# Side-chain replacements in a minibinder against a bacterial 5'-deoxynucleotidase

An aspartate in a surface loop marked this site on the target, a 5'-deoxynucleotidase from candidate-phyla bacteria. Both helices of a 69-residue minibinder met that aspartate in the starting model. All structures and outcomes here came from computation, and no affinity was measured.

Target sequence: MTNLLKFLTESGKLKTIPRSGWVLRGVKNPESIAEHTFRVALMAWTLGRQKHNFNIEKLIKIALVHDLCEVYAGDITPYDTILPKDTKKRKEMLKTWPRFTEAQKKKLSESKHKKEKQGLNKLIKNLPAGLKKEMEMLWLDYEKGLSREGRFFKQIDRAENLLQSLEYWQIDKSLPQKSWWTQANELFDDKLLLELVGNMDKEFHKTHRPKH

Starting binder: MSLFEYLKSREEKFEKRMKNRLSDLKEELKGAGSEEERKEILDNFLKSVEHIEENYKKQVREGIEEYLQ

Folding the sequences together gives this model.
Amino acid sequence: MTNLLKFLTESGKLKTIPRSGWVLRGVKNPESIAEHTFRVALMAWTLGRQKHNFNIEKLIKIALVHDLCEVYAGDITPYDTILPKDTKKRKEMLKTWPRFTEAQKKKLSESKHKKEKQGLNKLIKNLPAGLKKEMEMLWLDYEKGLSREGRFFKQIDRAENLLQSLEYWQIDKSLPQKSWWTQANELFDDKLLLELVGNMDKEFHKTHRPKH
Amino acid sequence: MSLFEYLKSREEKFEKRMKNRLSDLKEELKGAGSEEERKEILDNFLKSVEHIEENYKKQVREGIEEYLQ
Repeated sequence: MTNLLKFLTESGKLKTIPRSGWVLRGVKNPESIAEHTFRVALMAWTLGRQKHNFNIEKLIKIALVHDLCEVYAGDITPYDTILPKDTKKRKEMLKTWPRFTEAQKKKLSESKHKKEKQGLNKLIKNLPAGLKKEMEMLWLDYEKGLSREGRFFKQIDRAENLLQSLEYWQIDKSLPQKSWWTQANELFDDKLLLELVGNMDKEFHKTHRPKH
Repeated sequence: MSLFEYLKSREEKFEKRMKNRLSDLKEELKGAGSEEERKEILDNFLKSVEHIEENYKKQVREGIEEYLQ
């Protein structure tokens, strides 16, 4: 009872932790990690129902678990190790949103995995053993793409980032969008998600198209 | 990164994506109850394969063009 209450209280901190990617891009009112989690869970349910032989319960649980580690690890970005301390230099670097080599991406991914694993373990360590093991396996499935559900959810997570970026862009047209959309072809190979992303492009940009 | 390291990385990612899509197809077909469902699953698989192939070719072309600049 007390251990479960502590877990629920600590995980509730996600309601007040803003998404680092939006903070770095200068979004005025960036969503919390919990707000992101809500939408990817809704997407997991509704999009997962369009698939055959999919474990919807597992998919929703992956959504709920995938960012729990951020209570302690924070929302780690690839820019955490390369951002200069000088505010002017940092602002200039972020204008271009540096791309990373494949070797750099691998190294950053390994460091992120270690920190997030430690953060998750800290959060769940005193939960009943069955629940702890379930959350560990769901997070690992998401992290490593071990199952069809885990791989599908990773694409959902990326699609939610794109949707959120478009919604922010509609509010503030000065926000940079290029790096998110440049990555889209690399991030998706599921036909349903390719269609969703294509529909996002049409819906959010149709006000800039010529009439007719 | 060298052109050859870049191209090798793209090839490895392409192979992994194809392997995962084939594995997913097997799981989806297990759940299919009708010929209509199987046809839809196979059509979706083909569209995913086409996307993966097109993206791979684009990445290879872009890498070569960047190297030549």

Each step modified the parent, meaning the best design up to that point. Residues belong to the binder unless marked as the target's.

## Step 1: E27D+I52P

Glu27 in helix 1 lay against target Arg148 and made a backbone hydrogen bond to target Asn53, while Ile52 in helix 2 touched the loop aspartate, target Asp189. The change seemed to hurt predicted binding badly, and the start remained the parent. No reliable pose emerged. Proline may have distorted helix 2, though its effect was not isolated.

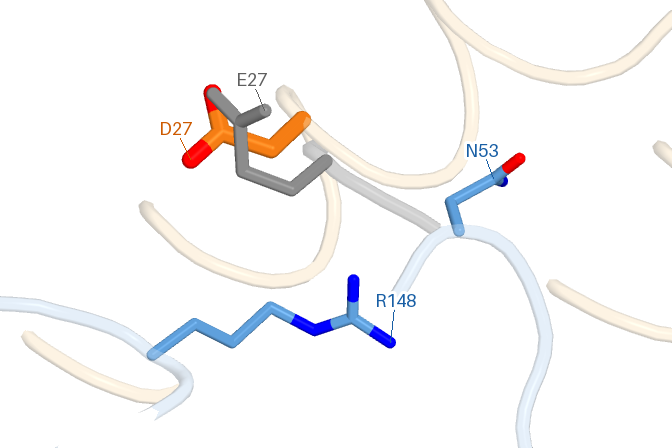
E27D near target Asn53 and Arg148, with the old side chain gray, the new one orange and target residues blue. The close-ups each come from a single predicted structure, whose polar contacts are dashed; only those that persist from model to model count as bonds in the text.

## Step 2: R17K+Q59R

Arg17 in helix 1 formed a salt bridge with target Asp189 and hydrogen-bonded to the backbone of target Glu186, a residue that Gln59 in helix 2 only grazed. Introduced into the binder, the pair improved predicted affinity and was kept. Lys17 retained the backbone bond, and both new side chains bridged to target Glu186. Arg59 also bonded to the backbone of target Thr182. Gathering positive charge around the glutamate probably helped.

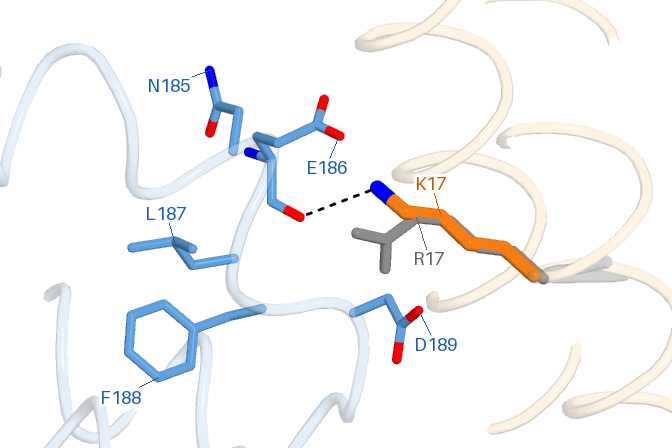
R17K beside target Glu186 and Asp189.

## Step 3: K17R+E27D+E40I

Lys17 held target Glu186, Glu27 touched target Asn53 and Arg148, and Glu40 in helix 2 hydrogen-bonded to target His52. Predicted binding went down, so the parent stood. Arg17 swung back to target Asp189, Asp27 kept the glutamate's contacts, and Ile40 lost the histidine. The switched salt bridge or the missing hydrogen bond could have been responsible.

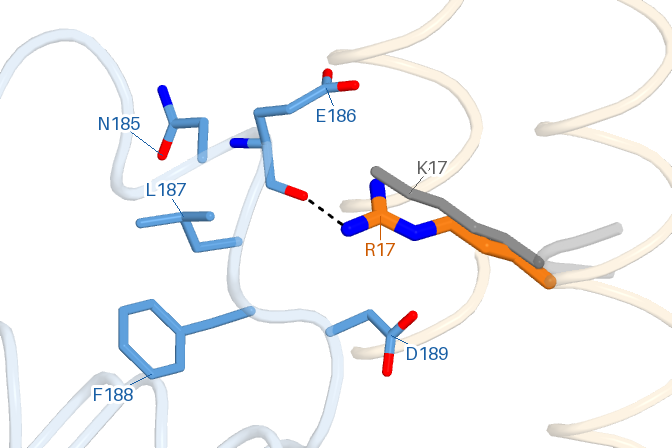
K17R beside target Glu186 and Asp189.

## Step 4: F4E+N20D

In helix 1, Phe4 had no lasting target contact and Asn20 rested on target Arg151. Grafting the pair onto the parent improved its modelled grip, and both were carried forward. Glu4 stayed off the target, and Asp20 touched the same arginine without a salt bridge. An acid there is electrostatically reasonable, but the contacts did not explain the gain.

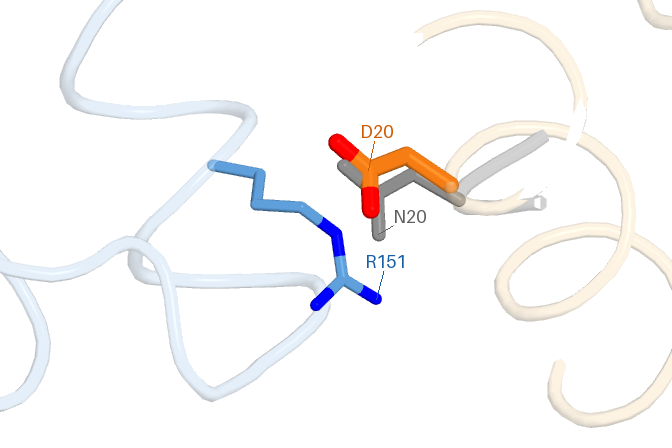
N20D beside target Arg151.

## Step 5: R21E+E40K

Arg21 in helix 1 bridged to target Asp189 while lying close to target Arg151, and Glu40 bonded to target His52. These charge reversals seemed to hurt predicted binding and were dropped. Glu21 hardly reached the aspartate, and Lys40 left the histidine. Repulsion between Glu21 and the target's acidic loop was a plausible cause.

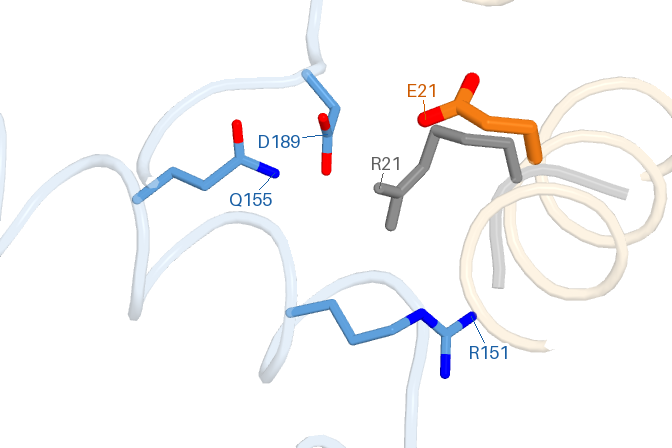
R21E near target Arg151 and Asp189.

## Step 6: K47T+N55M

In helix 2, Lys47 leaned on target Lys191, while Asn55 touched target Asn185 and hydrogen-bonded to target Glu186. The replacements left computed affinity about the same and were not kept. Thr47 and Met55 lay against the same partners, so packing may have made up for the lost hydrogen bond.

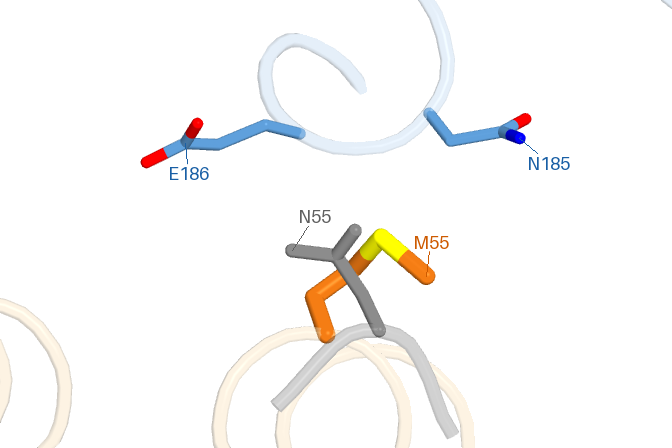
N55M beside target Asn185 and Glu186.

## Step 7: D20N+L25F+N44A

Asp20 touched target Arg151, Leu25 in helix 1 had no stable target partner, and Asn44 in helix 2 met target Lys191. Predicted binding stayed put, as did the parent. Asn20 and Ala44 preserved those contacts, and Phe25 made none. This suggested that the charge at position 20 was dispensable, at least in this combination.

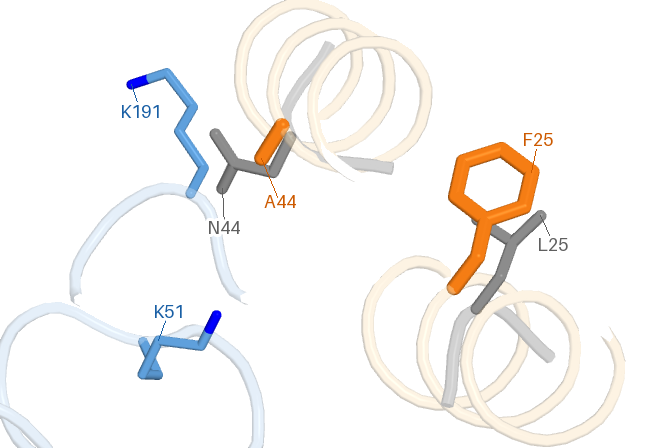
L25F+N44A, shown with target Lys51 and Lys191.

## Step 8: E28S+R59P

Glu28 in helix 1 paired with target Arg148, and Arg59 with target Glu186. Grafting on both replacements left the modelled grip essentially unchanged, and neither was retained. Ser28 hydrogen-bonded to the arginine while Glu27 took over the salt bridge, which probably compensated. Pro59 lost contact, hinting that this late part of helix 2 mattered little.

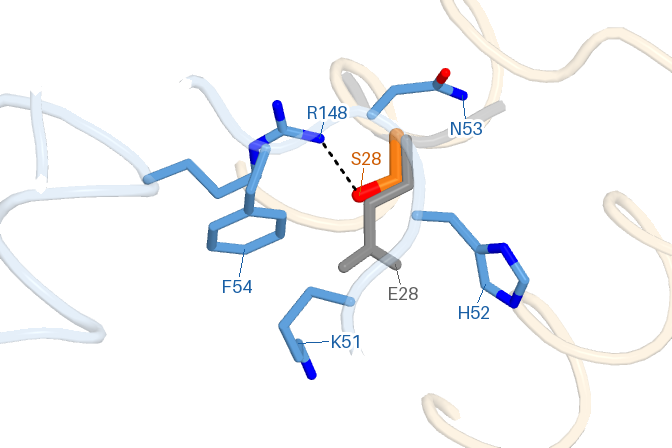
E28S near target Asn53 and Arg148.

## Step 9: R21V+E40H+K47Q

Arg21, Glu40 and Lys47 contacted target Asp189, His52 and Lys191, respectively. Predicted affinity was roughly conserved, and the parent stayed. Val21 only brushed the aspartate and His40 disengaged, but Gln47 hydrogen-bonded to target Lys191 and Asp20 gained a bridge to target Arg151. Gains and losses may have cancelled.

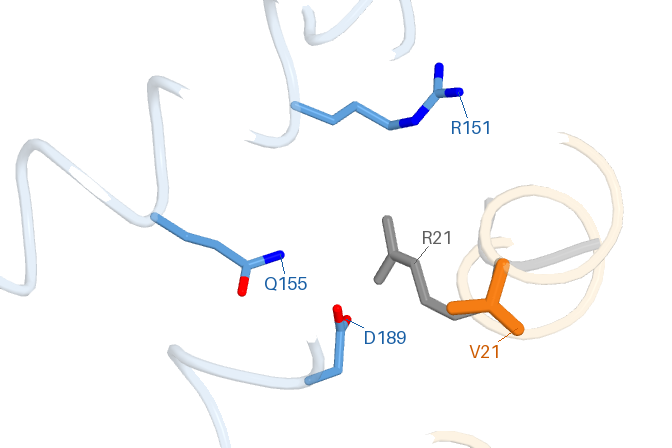
R21V near target Arg151 and Asp189.

## Step 10: S9F+R21K+I52K

Ser9 in helix 1 skimmed target Glu102, while Arg21 and Ile52 both sat against target Asp189. Predicted binding fell sharply, and the set was discarded. Phe9 rested on the glutamate and both lysines bridged to the aspartate, but Lys17 lost both its bonds to target Glu186. The new contacts looked favorable, so the cost may have come from confining a charge where isoleucine had packed.

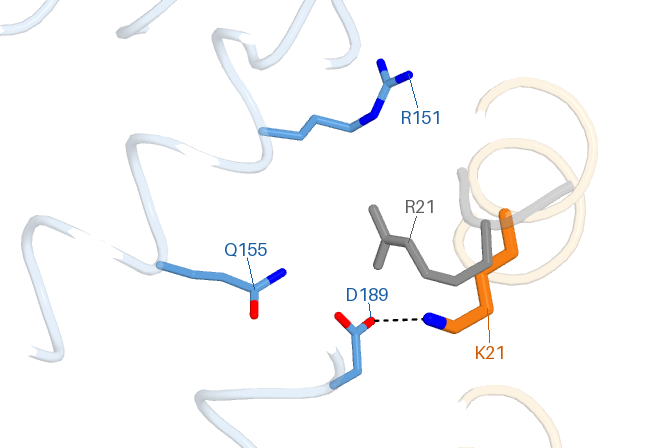
R21K near target Arg151 and Asp189.

## Step 11: R10E+R21Q+E28D

Along helix 1, Arg10, Arg21 and Glu28 formed salt bridges with target Glu186, Asp189 and Arg148, respectively. Grafting in the three replacements loosened the modelled grip, so the parent stood. Asp28 kept its bridge, Glu10 lost contact, and Gln21 scarcely met the aspartate. Target Glu186 also lost its Lys17 bridge and Asn55 hydrogen bond. Withdrawing positive charge from this acidic patch was the likely problem.

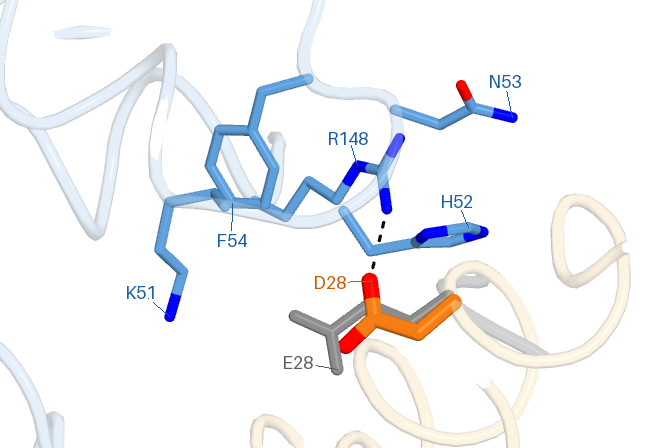
E28D near target Lys51 and Arg148.

## Step 12: N44Q+K47Y+R59K

Asn44 and Lys47 both touched target Lys191, and Arg59 bridged to target Glu186. Introduced together, the replacements improved predicted affinity and gave a new parent. The longer Gln44 reached target Lys51 with a hydrogen bond, Tyr47 covered target Lys191 and Leu194, and Lys59 gave up the bridge. An aromatic ring suits such aliphatic surface and may have contributed, though no replacement was tested alone.

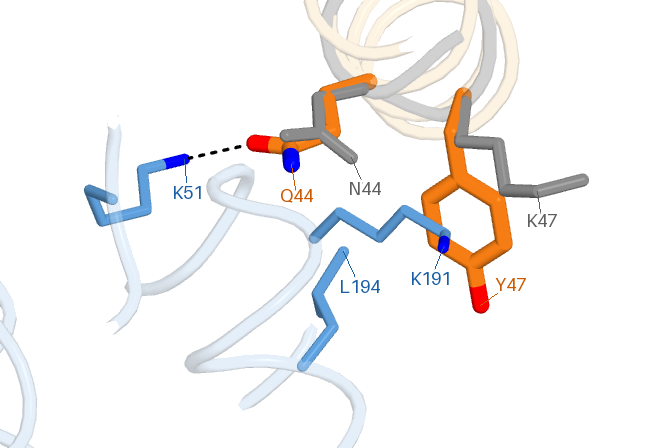
N44Q+K47Y with target Lys51, Lys191 and Leu194.

## Step 13: D24E+E37Y+Y47E

Asp24 in helix 1 touched target Arg148 and bridged to target Arg151. In helix 2, Glu37 bonded to target His52 and Tyr47 covered target Lys191 and Leu194. Computed binding dropped steeply, and nothing was kept. Glu24 and Tyr37 retained their partners, while Glu47 bridged to the lysine but lost the leucine. Lost nonpolar packing or a poorly fitting longer acid at position 24 might have contributed.

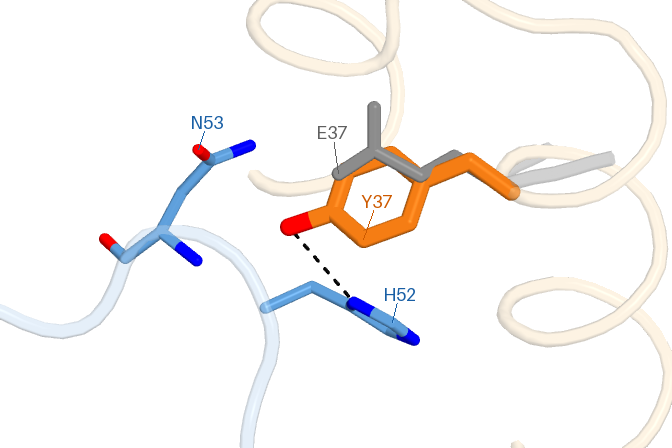
E37Y beside target His52 and Asn53.

## Step 14: M1K+D20W+H51V

The terminal Met1 touched target Glu102, and Asp20 touched target Arg151. His51 in helix 2 hydrogen-bonded to the backbones of target Asn185 and Phe188 and nestled against target Asp189 and Leu194. The change seemed to hurt predicted binding and was dropped. Lys1 disengaged, Trp20 stayed on the arginine, and Val51 kept only some packing. Valine's side chain cannot hydrogen-bond, which probably explained part of the loss.

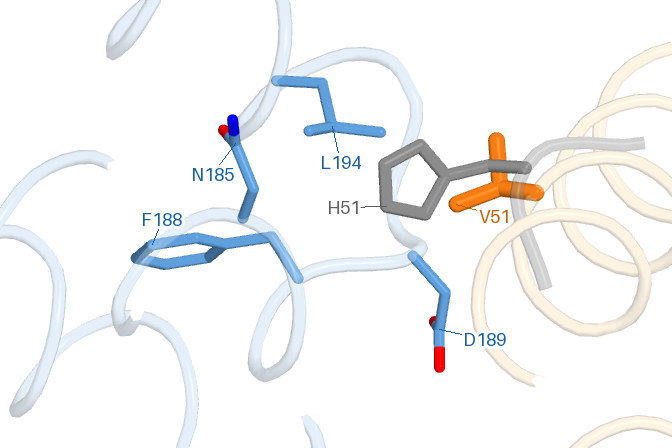
H51V among target Asn185, Phe188, Asp189 and Leu194.

## Step 15: K17I+D24F

Lys17 and Asp24 bridged to target Glu186 and Arg151, respectively. With both made hydrophobic, predicted affinity was severely compromised, and the parent stayed. Ile17 lost contact, Phe24 merely lay against the arginine, and the start of the binder let go of target Glu102. Removing two charge pairs at once probably unseated helix 1.

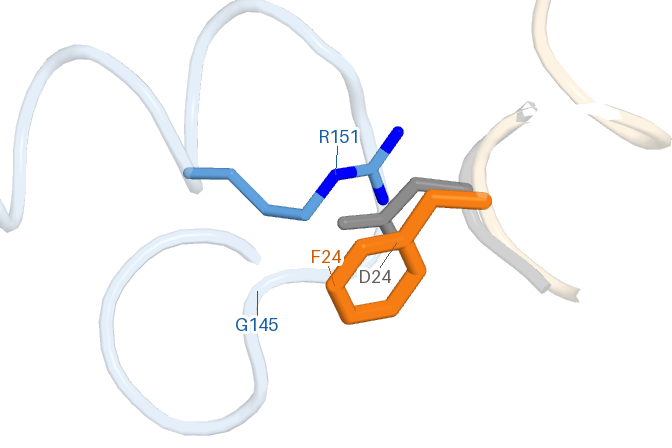
D24F near target Gly145 and Arg151, with the old binder overlaid on the new pose.

## Step 16: K17R+H51L

Lys17 held target Glu186, and His51 bonded to the backbones of target Asn185 and Phe188. Predicted binding went down, and the pair was rejected. Arg17 again turned to target Asp189, while Leu51 kept the histidine's packing without its hydrogen bonds. Both effects echoed earlier losses, but their shares could not be separated.

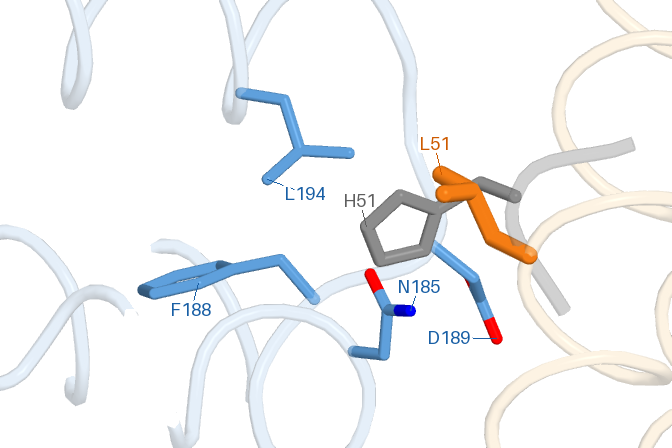
H51L among target Asn185, Phe188, Asp189 and Leu194.

## F4E+R17K+N20D+N44Q+K47Y+Q59K

The best design came from step 12, building on steps 2 and 4. Its predicted binding was far better than the start's, and its interface was modelled with confidence.

Final binder: MSLEEYLKSREEKFEKKMKDRLSDLKEELKGAGSEEERKEILDQFLYSVEHIEENYKKKVREGIEEYLQ

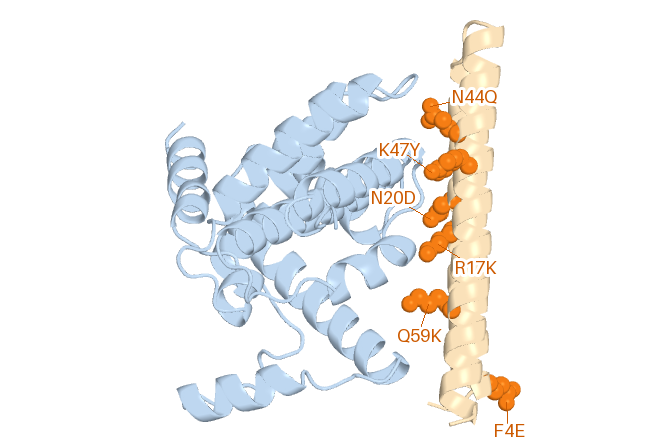
The final complex, with the target pale blue, the binder pale orange and side chains that differ from the start as orange spheres.

## What this target wants

Because replacements always came in groups, these preferences are inferences. On helix 1, the predictions favored complementary charges: lysine at 17 facing target Glu186, and aspartate at 24 against target Arg148 and Arg151. On helix 2, they favored histidine at 51 for hydrogen bonds to the target backbone, and nonpolar isoleucine at 52 against target Asp189. Glutamine at 44 and tyrosine at 47 extended the interface to target Lys51 and Leu194. Positions 28, 55 and 59 appeared more forgiving.

The predictions disfavored combinations that put acids at 10 or 21, arginine at 17, aliphatic residues at 51, or proline or lysine at 52. Making 17 and 24 both hydrophobic was especially costly, as was the set with glutamates at 24 and 47. New salt bridges alone were a poor guide, since they also appeared in some of the variants predicted to bind worst.